# Shaping an antibody against a molybdopterin synthase sulfur carrier

The target is the molybdopterin synthase sulfur carrier subunit from Thermoactinomycetaceae, a small protein that delivers sulfur during molybdenum cofactor synthesis.

Target sequence: MIRILCFAEIGEKLGNSISITAVENMTVSALRRELGRQYPECRELIETCMIAVNQEYAREETIIGTKDEVALIPPISGG

The binder is an antibody Fv, and its starting chains are: VH: EVQLVESGGGLVQPGGSLRLSCAASGFDVLEYRMDWVRQAPGKGLEWVADVVGDQSYRIYNQRFKGRFTLSVDRSKNTLYLQMNSLRAEDTAVYYCARFDGEYLGFEYWGQGTLVTVSS VL: DIQMTQSPSSLSASVGDRVTITCKASQDDKNQRAWYQQKPGKAPKLLIYSTKNGETGVPSRFSGSGSGTDFTLTISSLQPEDFATYYCQQMNPTHPTFGQGTKVEIK

Predicted starting complex, target first:
């Protein structure tokens, strides 16, 4: 399982912490796609979110493992 | 009426430490993503770090992770950048800037504070 | 990190000239671009956001365009106050990155 911290508007909609099943060589893009499948009403917001891995913004090709800290951050202003 | 004022820059020897401040006015710093961006003399702009998510999550340029730390003082509406183990290449003007999610850019910048790392 | 290269790195031009600055990304990141003007001793000033939209108070002679890996800033008729350094900036899934800058000098 990969644990995802959710902030701002996405945290209000999904909760502050959610989990997703890890697959072999899961990329950020694959994670984003799976989140959109599980939360279809939030698909558009998820597509615009930035994703951080271990306190560093991640590329779409970055590989995520079960020991990584993942954060989902909307691009809108904080608060 | 939005203003950002950096302070705390100065001359420091390699290996030293310095804490920069960014005092914000005209808005609540907790409601916005706030960033540090630096510019070496005669060079371009380099992103350093930001604080997002109601000021609970800090994100760093990997080059500076472990040496630079962000914090926020809510009561003073002020963002801090603690810089440790400074090197000559850290010599730069350090700007704080407010991110705007509508523009996907930095509409408001401070005037910057100069950090010089020299023996 | 996505690398962005601005071209040219510097140019000399006369008042009234049309100036075009390009910003090329190493790969298509599907992100918008901002453009900043910076005069010596001053902080950068936002000119263009979301690739083509002028910031409030920015003269209409400044325009932006582009998509994919290639973006441009155009100054349709250069004015004396436009001599400055210009930076492109992109927001991407990793972190904000800036081009190397283009210095526009008086001829």
């Amino acid at each position: 399982m990969i644990r995802i911290l959710c902030f701002a508007e996405i945290g209000e909609k999904l909760g502050n912490s959610i989990s997703i099943t890890a697959v072999e060589n899961m990329t950020v893009s694959a994670l984003r796609r799976e989140l959109g499948r599980q939360y279809p009403e939030c698909r558009e917001l998820i597509e615009t979110c930035m994703i951080a891995v271990n306190q560093e913004y991640a590329r779409e090709e970055t590989i995520i493992g079960t020991k990584d800290e993942v954060a989902l951050i909307p691009p809108i202003s904080g608060g | 009426e939005v203003q950002l004022v950096e302070s705390g820059g100065g001359l420091v020897q390699p290996g030293g430490s310095l804490r920069l401040s960014c005092a914000a006015s005209g808005f609540d710093v907790l409601e916005y993503r706030m960033d540090w961006v630096r510019q070496a003399p005669g060079k371009g702009l380099e992103w350093v770090a930001d604080v997002v998510g109601d000021q609970s999550y800090r994100i760093y340029n990997q080059r500076f992770k472990g040496r630079f730390t962000l914090s926020v003082d809510r009561s003073k509406n002020t963002l801090y950048l603690q810089m440790n183990s400074l090197r000559a290449e850290d010599t730069a003007v350090y700007y704080c800037a407010r991110f705007d999610g509508e523009y996907l850019g930095f509409e408001y910048w401070g005037q910057g504070t100069l950090v010089t790392v020299s023996s | 990190d996505i690398q962005m290269t601005q071209s040219p790195s510097s140019l000399s031009a006369s008042v009234g000239d049309r100036v075009t600055i390009t910003c090329k990304a190493s790969q298509d990141d599907k992100n918008q671009r901002a453009w900043y003007q910076q005069k010596p001793g001053k902080a950068p000033k936002l000119l263009i956001y979301s690739t083509k939209n002028g910031e409030t108070g920015v003269p209409s002679r400044f325009s932006g365009s582009g998509s994919g890996t290639d973006f441009t800033l155009t100054i349709s008729s250069l004015q004396p106050e436009d001599f400055a350094t210009y930076y492109c900036q992109q927001m991407n899934p990793t972190h904000p990155t800036f081009g190397q800058g283009t210095k526009v000098e008086i001829k």

The site combines strand residues L5, M50, A52, A71 and I73 with loop residues F7, N16, Q55 through E60, E69 and the tail from P74 to G79. Binder residues carry H: for the heavy chain or L: for the light chain, and unprefixed residues belong to the target. Numbering runs sequentially along each chain and follows no antibody scheme.

All structures and binding changes here are computed, and none is measured in the lab. Each round alters the current lead, initially the starting design, and is judged against it.

## Round 1

What is the expected effect of H:Q55→N on binding?

It is expected to diminish binding. The substitution shortens an amide side chain in CDR-H2. Neither the glutamine nor the asparagine holds a steady contact with the target, so the contacts leave the decline unexplained. The starting design stays.

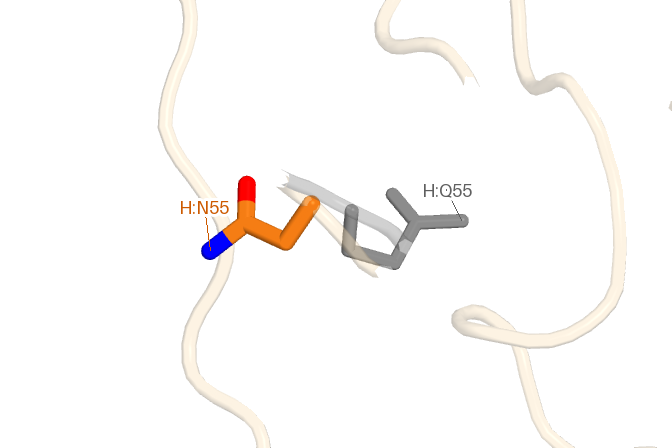
H:Q55→N, with no target residue near enough to draw; close-ups show old side chains in gray, new ones in orange and target residues in blue. Only one of the repeated predictions is pictured each time, with dashes for its possible hydrogen bonds; the text follows the consensus of the predictions, so the two can differ.

## Round 2

Is binding predicted to be tighter or looser after H:G101→Q?

Looser, in the model. This CDR-H3 glycine only grazes P75, I76 and S77. Glutamine rests against P75, but elsewhere L:H95 loses its packing on target Y57. A side chain here may disturb how the antibody sits against the tail, so the glycine is retained.

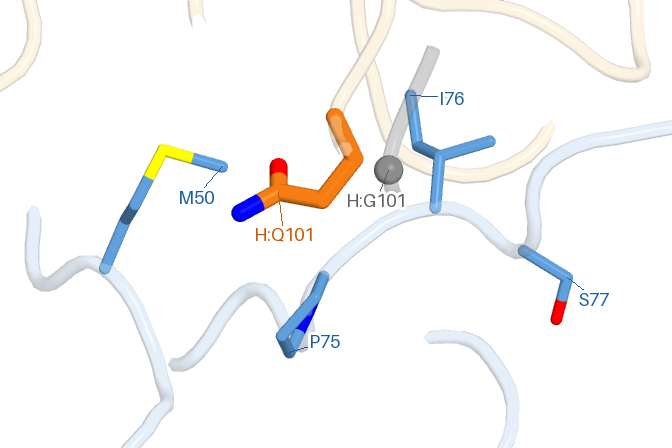
H:G101→Q beside target M50, P75, I76 and S77.

## Round 3

Is the H:F99→V version a better binder than the current lead?

No, it is predicted to be poorer. The CDR-H3 phenylalanine lies against P75, a favorable pairing of an aromatic face with a proline ring. Valine makes no steady contact, probably because it is too short. H:I59 picks up packing on target Q55, apparently too little to compensate, and the substitution is discarded.

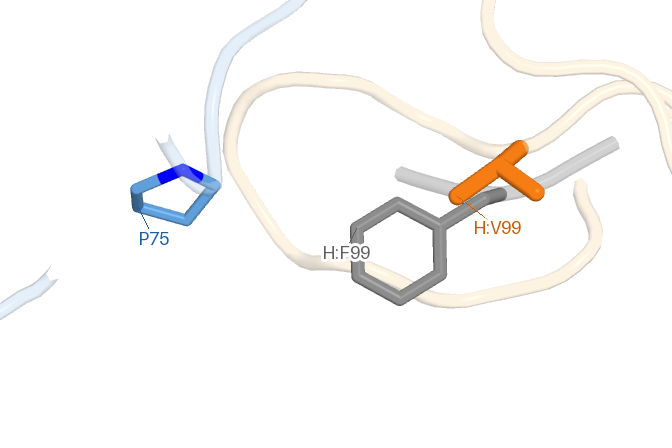
H:F99→V with target P75.

## Round 4

Would you keep H:D54→G/H:Y57→V/H:F99→Y or drop it?

Drop it, since predicted binding suffers. In CDR-H2, H:Y57 packs against L5, F7, Q55, E69, A71 and I73 and hydrogen-bonds to E69. Valine retains only F7 and I73. In CDR-H3, tyrosine at H:99 merely brushes P75 and S77, while H:54 in CDR-H2 has no steady contact in either form.

H:S56 gains packing on F7 and H:I59 on Q55, but the backbone hydrogen bond from H:R58 to Q55 disappears. Losing the H:57 ring is a plausible cause, though this round cannot separate the substitutions.

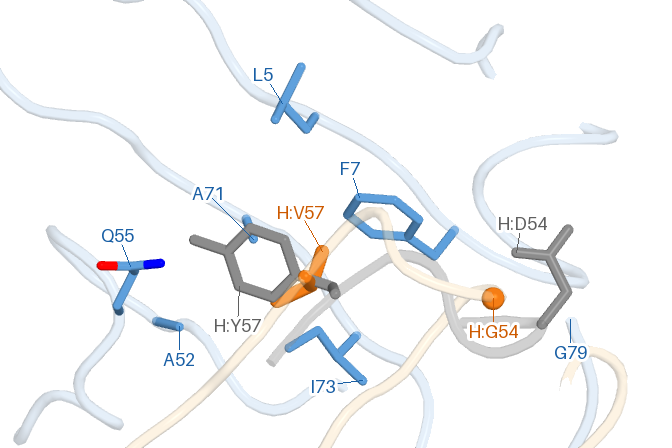
H:Y57→V and H:D54→G with target L5, F7, A52, Q55, A71, I73 and G79.

## Round 5

Does H:R58→S compromise binding relative to the current lead?

No, it is a predicted improvement, and it becomes the current lead. This CDR-H2 position hydrogen-bonds to target Q55 through its backbone, which serine does just as arginine did. Next door, H:I59 gains packing on Q55, while L:H95 loses its contact with target Y57. The smaller side chain may let the loop settle more comfortably against Q55.

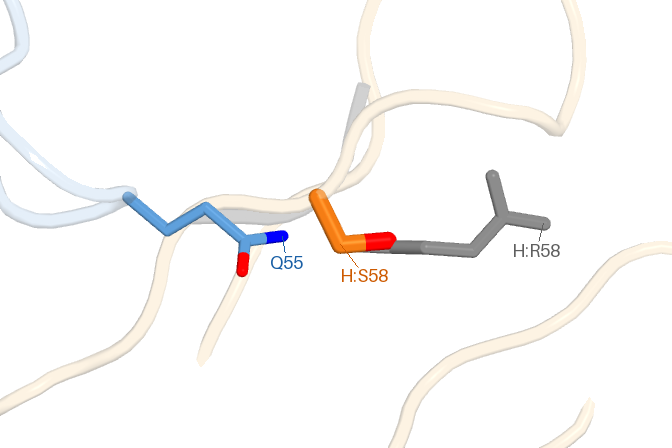
H:R58→S next to target Q55.

## Round 6

How is H:Y32→D/H:D100→S/H:G101→Y expected to affect binding?

It is expected to weaken it. In CDR-H1, H:Y32 packs on S77 and G78, whereas aspartate only skims S77. In CDR-H3, serine at H:100 gives up a faint touch on S77, and tyrosine at H:101 packs against M50, P75 and I76. L:D1 also gains a salt bridge with R59, and L:H95 returns to target Y57.

The added contacts do not rescue the variant, which is set aside. Either the lost H:32 ring or the bulk at H:101 could be responsible.

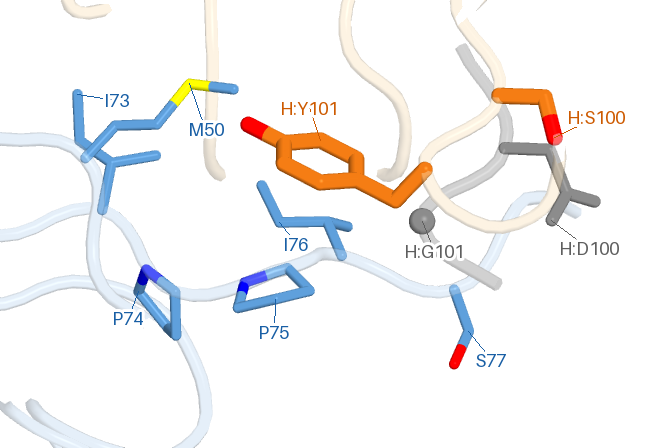
H:G101→Y and H:D100→S with target M50, I73 and P74 through S77.

## Round 7

Tighter or looser after H:E31→S/H:D54→E/L:P93→S?

Tighter, by prediction, and all three substitutions carry forward. In CDR-H1, H:31 trades a glancing contact with G78 for one with I76. H:54 still has no steady partner, and L:93 in CDR-L3 brushes Y57 and A58 as either proline or serine. These marginal contacts do not explain the gain, and no single substitution can claim it.

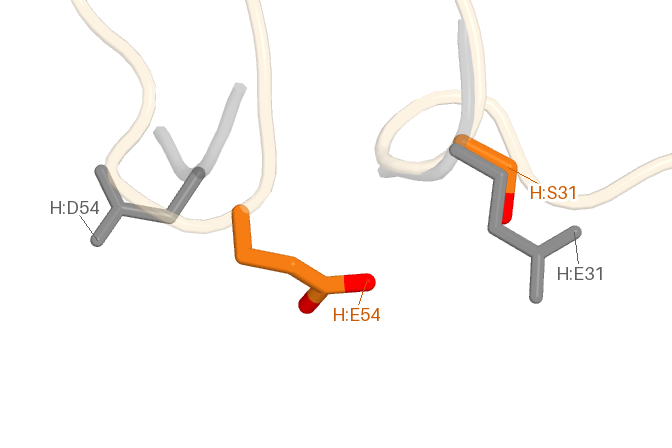
H:E31→S and H:D54→E, with no target residue close enough to be shown.

## Round 8

Does H:Y57→D/H:D100→Y/H:G101→Q make a better binder than the current lead?

No, it is predicted to be far poorer and is dropped. In the current lead, H:Y57 covers L5, F7, Q55, E69 and A71 and hydrogen-bonds to E69. H:D100 lightly touches I76, and H:G101 now forms a backbone-to-backbone hydrogen bond with I76.

The variant cannot be placed on the target with confidence, so its contacts are unknown. Aspartate would bring a negative charge to a largely nonpolar patch beside acidic E69, which seems unfavorable, but the CDR-H3 changes may contribute too.

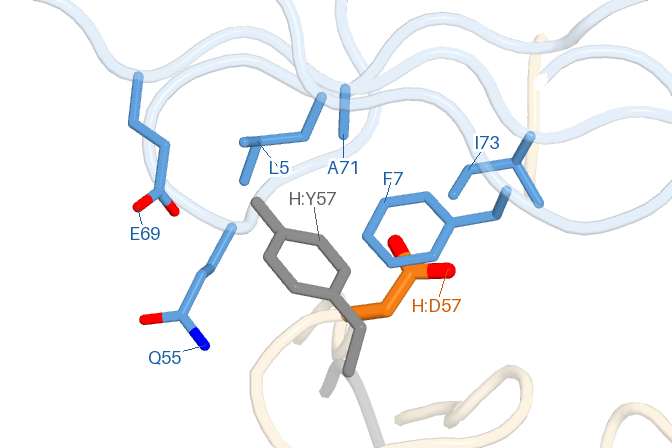
H:Y57→D, laid onto the earlier design's pose, with target L5, F7, Q55, E69, A71 and I73.

## Round 9

Should H:V52→F be kept or dropped?

Dropped, because modelled binding suffers. The CDR-H2 valine packs on I73 and I76. Phenylalanine keeps both and reaches target Y57 as well, so lost contacts are not the explanation. The ring may simply be too large for a space that a compact hydrophobic side chain already fills.

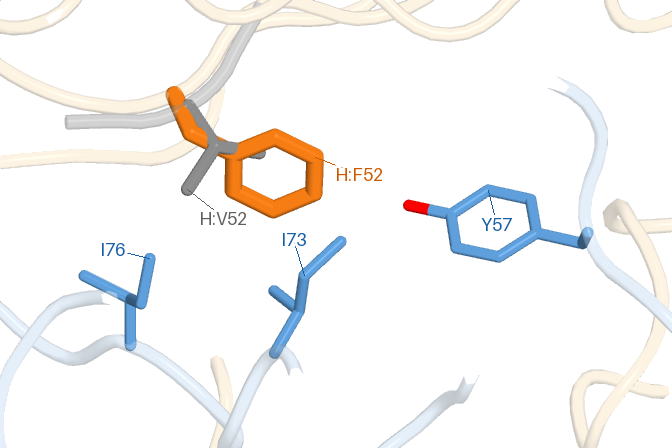
H:V52→F among target Y57, I73 and I76.

## Round 10

Does L:M91→F compromise binding?

No, it is predicted to roughly match the current lead. The CDR-L3 methionine makes only slight contact with M50, and phenylalanine packs against it. Aromatic rings pair well with methionine, yet the fuller contact brings no clear benefit here. L:M91 stays.

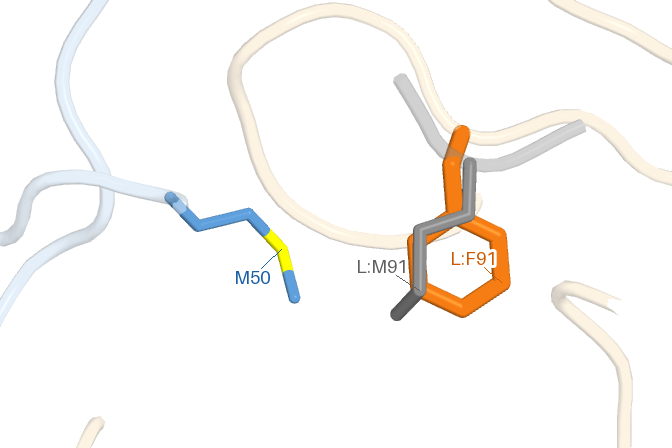
L:M91→F beside target M50.

## Round 11

What should we expect from H:Y57→H/H:I59→F/H:G101→Q?

Expect greatly diminished binding. The substitutions remove the tyrosine that bonds to E69, the glycine that pairs with the I76 backbone, and a CDR-H2 isoleucine that packs on A52, Q55, E56, Y57 and I73.

No reliable bound arrangement emerges, and the current lead stands. Histidine is shorter and more polar than tyrosine, and phenylalanine could crowd the isoleucine's space, but the blame cannot be apportioned.

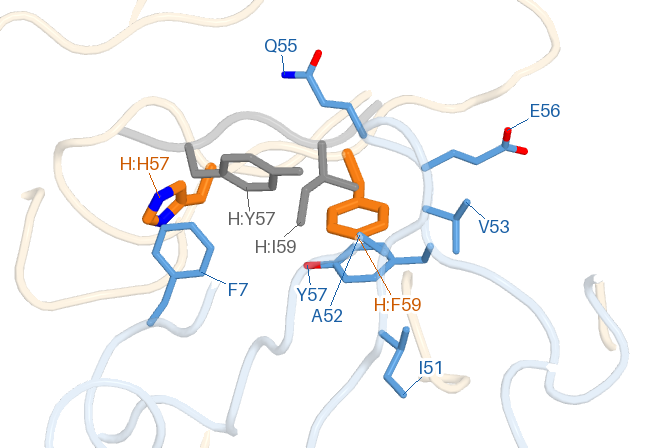
H:Y57→H and H:I59→F, overlaid on the earlier design's pose, with target F7, I51, A52, V53, Q55, E56 and Y57.

## Round 12

Does H:D50→E make modelled binding tighter or looser?

Tighter in the model, and the variant becomes the current lead. Both acids at this CDR-H2 position pack on target Y57 and hydrogen-bond to it. The difference appears in CDR-H1, where H:R33 gains packing on I73 and a hydrogen bond to the P74 backbone. The longer glutamate may help position that arginine while keeping its own hold on the tyrosine.

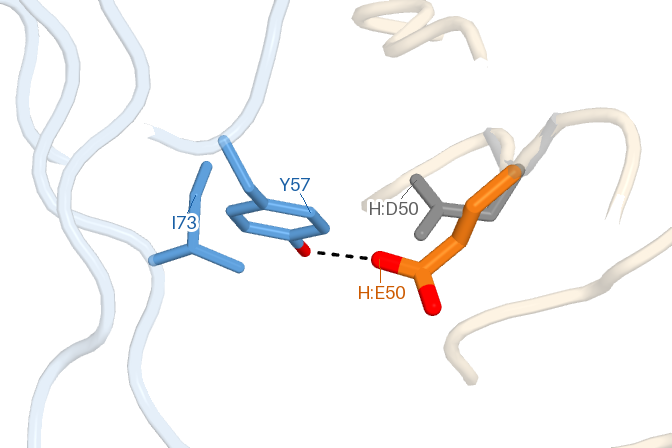
H:D50→E with target Y57 and I73.

## Round 13

Is the H:Y57→V version better than the current lead?

No, it is a far poorer binder by prediction and is discarded. Valine keeps only F7, giving up L5, Q55, A71, I73 and both the packing and the hydrogen bond with E69. This time the substitution stands alone, so the loss belongs to this position. Hydrophobicity alone seems insufficient: the patch appears to need the ring's reach, perhaps with its hydroxyl.

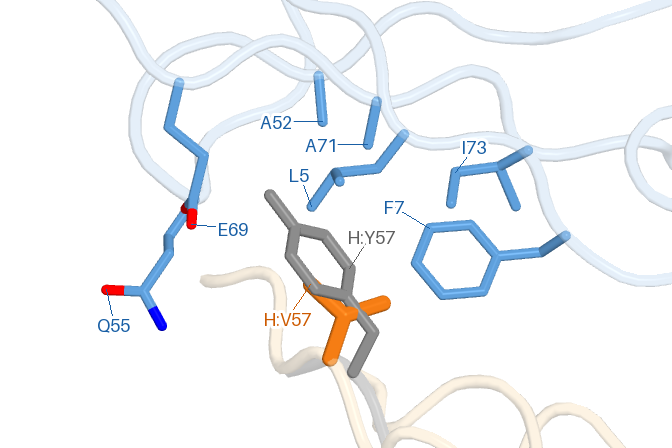
H:Y57→V with target L5, F7, A52, Q55, E69, A71 and I73.

## Round 14

Is H:G101→W one to keep or to drop?

One to drop, as predicted binding falls sharply. Tryptophan packs on P75, but the backbone hydrogen bond with I76 is gone, and H:Y57 no longer packs on E69. Together with the glutamine and tyrosine variants, this suggests that glycine's lack of a side chain lets CDR-H3 lie close to the tail.

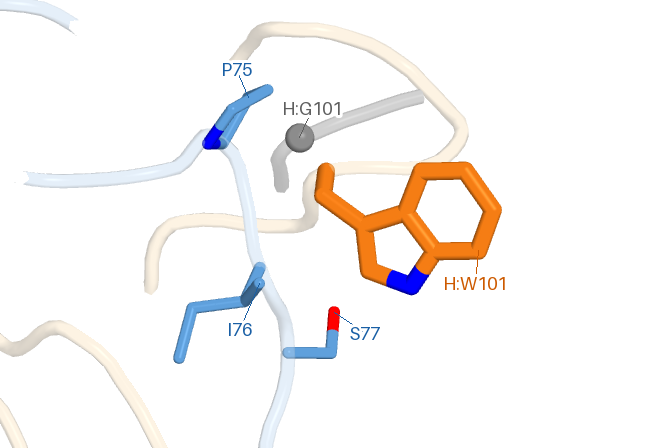
H:G101→W beside target P75, I76 and S77.

## Round 15

Does H:V52→F/H:Q55→N/L:Q32→Y compromise binding?

Yes, it is predicted to, and the current lead is unchanged. Phenylalanine at H:52 keeps I73 and adds F7. H:Q55 packs on F7 in the current lead, but the shorter asparagine only grazes it. L:32 in CDR-L1 has no steady contact either way, and H:Y57 loses its packing on E69. Each heavy-chain substitution also fares worse alone in an earlier round, so both are plausible contributors.

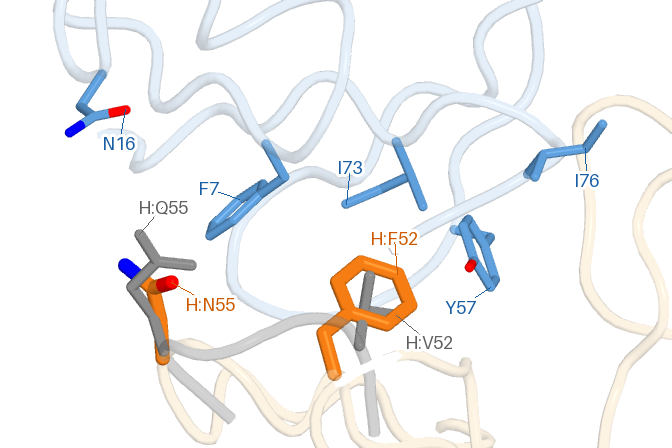
H:V52→F and H:Q55→N with target F7, N16, Y57, I73 and I76.

## The best design

The best design overall comes from round 12 and carries H:E31→S/H:D50→E/H:D54→E/H:R58→S/L:P93→S. It is predicted to bind far better than the starting design, and its interface is modelled with confidence.

Final sequences: VH: EVQLVESGGGLVQPGGSLRLSCAASGFDVLSYRMDWVRQAPGKGLEWVAEVVGEQSYSIYNQRFKGRFTLSVDRSKNTLYLQMNSLRAEDTAVYYCARFDGEYLGFEYWGQGTLVTVSS VL: DIQMTQSPSSLSASVGDRVTITCKASQDDKNQRAWYQQKPGKAPKLLIYSTKNGETGVPSRFSGSGSGTDFTLTISSLQPEDFATYYCQQMNSTHPTFGQGTKVEIK

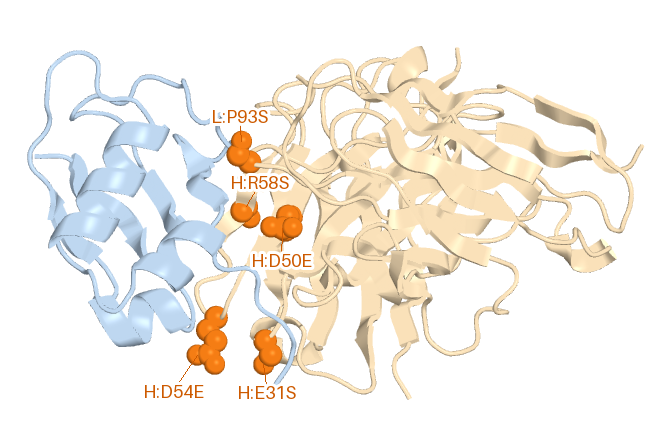
The final complex, with the target in pale blue, the binder in pale orange and side chains that differ from the start as orange spheres.

## What the target wants from a binder

The predictions favor an interface centered on CDR-H2. Tyrosine at H:57 spans the patch around L5, F7, A71 and I73 and hydrogen-bonds to E69. Compact hydrophobic side chains suit H:52, against I73, and probably H:59, against A52, Y57 and I73. Glutamine at H:55 reaches F7.

Target Y57 is held by H:W47 and by hydrogen bonds from H:E50 and H:R33, with glutamate preferred to aspartate at H:50. Target Q55 is met by the backbones of H:S58 and H:Y60, with serine preferred to arginine at H:58.

Along the tail, the predictions favor glycine at H:101 for backbone pairing with I76, and phenylalanine over valine at H:99. H:R33 bonds to the P74 backbone and H:Y32 rests on G78. The light chain adds packing from L:M91 on M50 and L:T94 on R59.

The changes to avoid are replacing H:Y57 with a smaller residue, shortening H:Q55, and adding bulk at H:52 or H:101, where new contacts come with weaker predicted binding.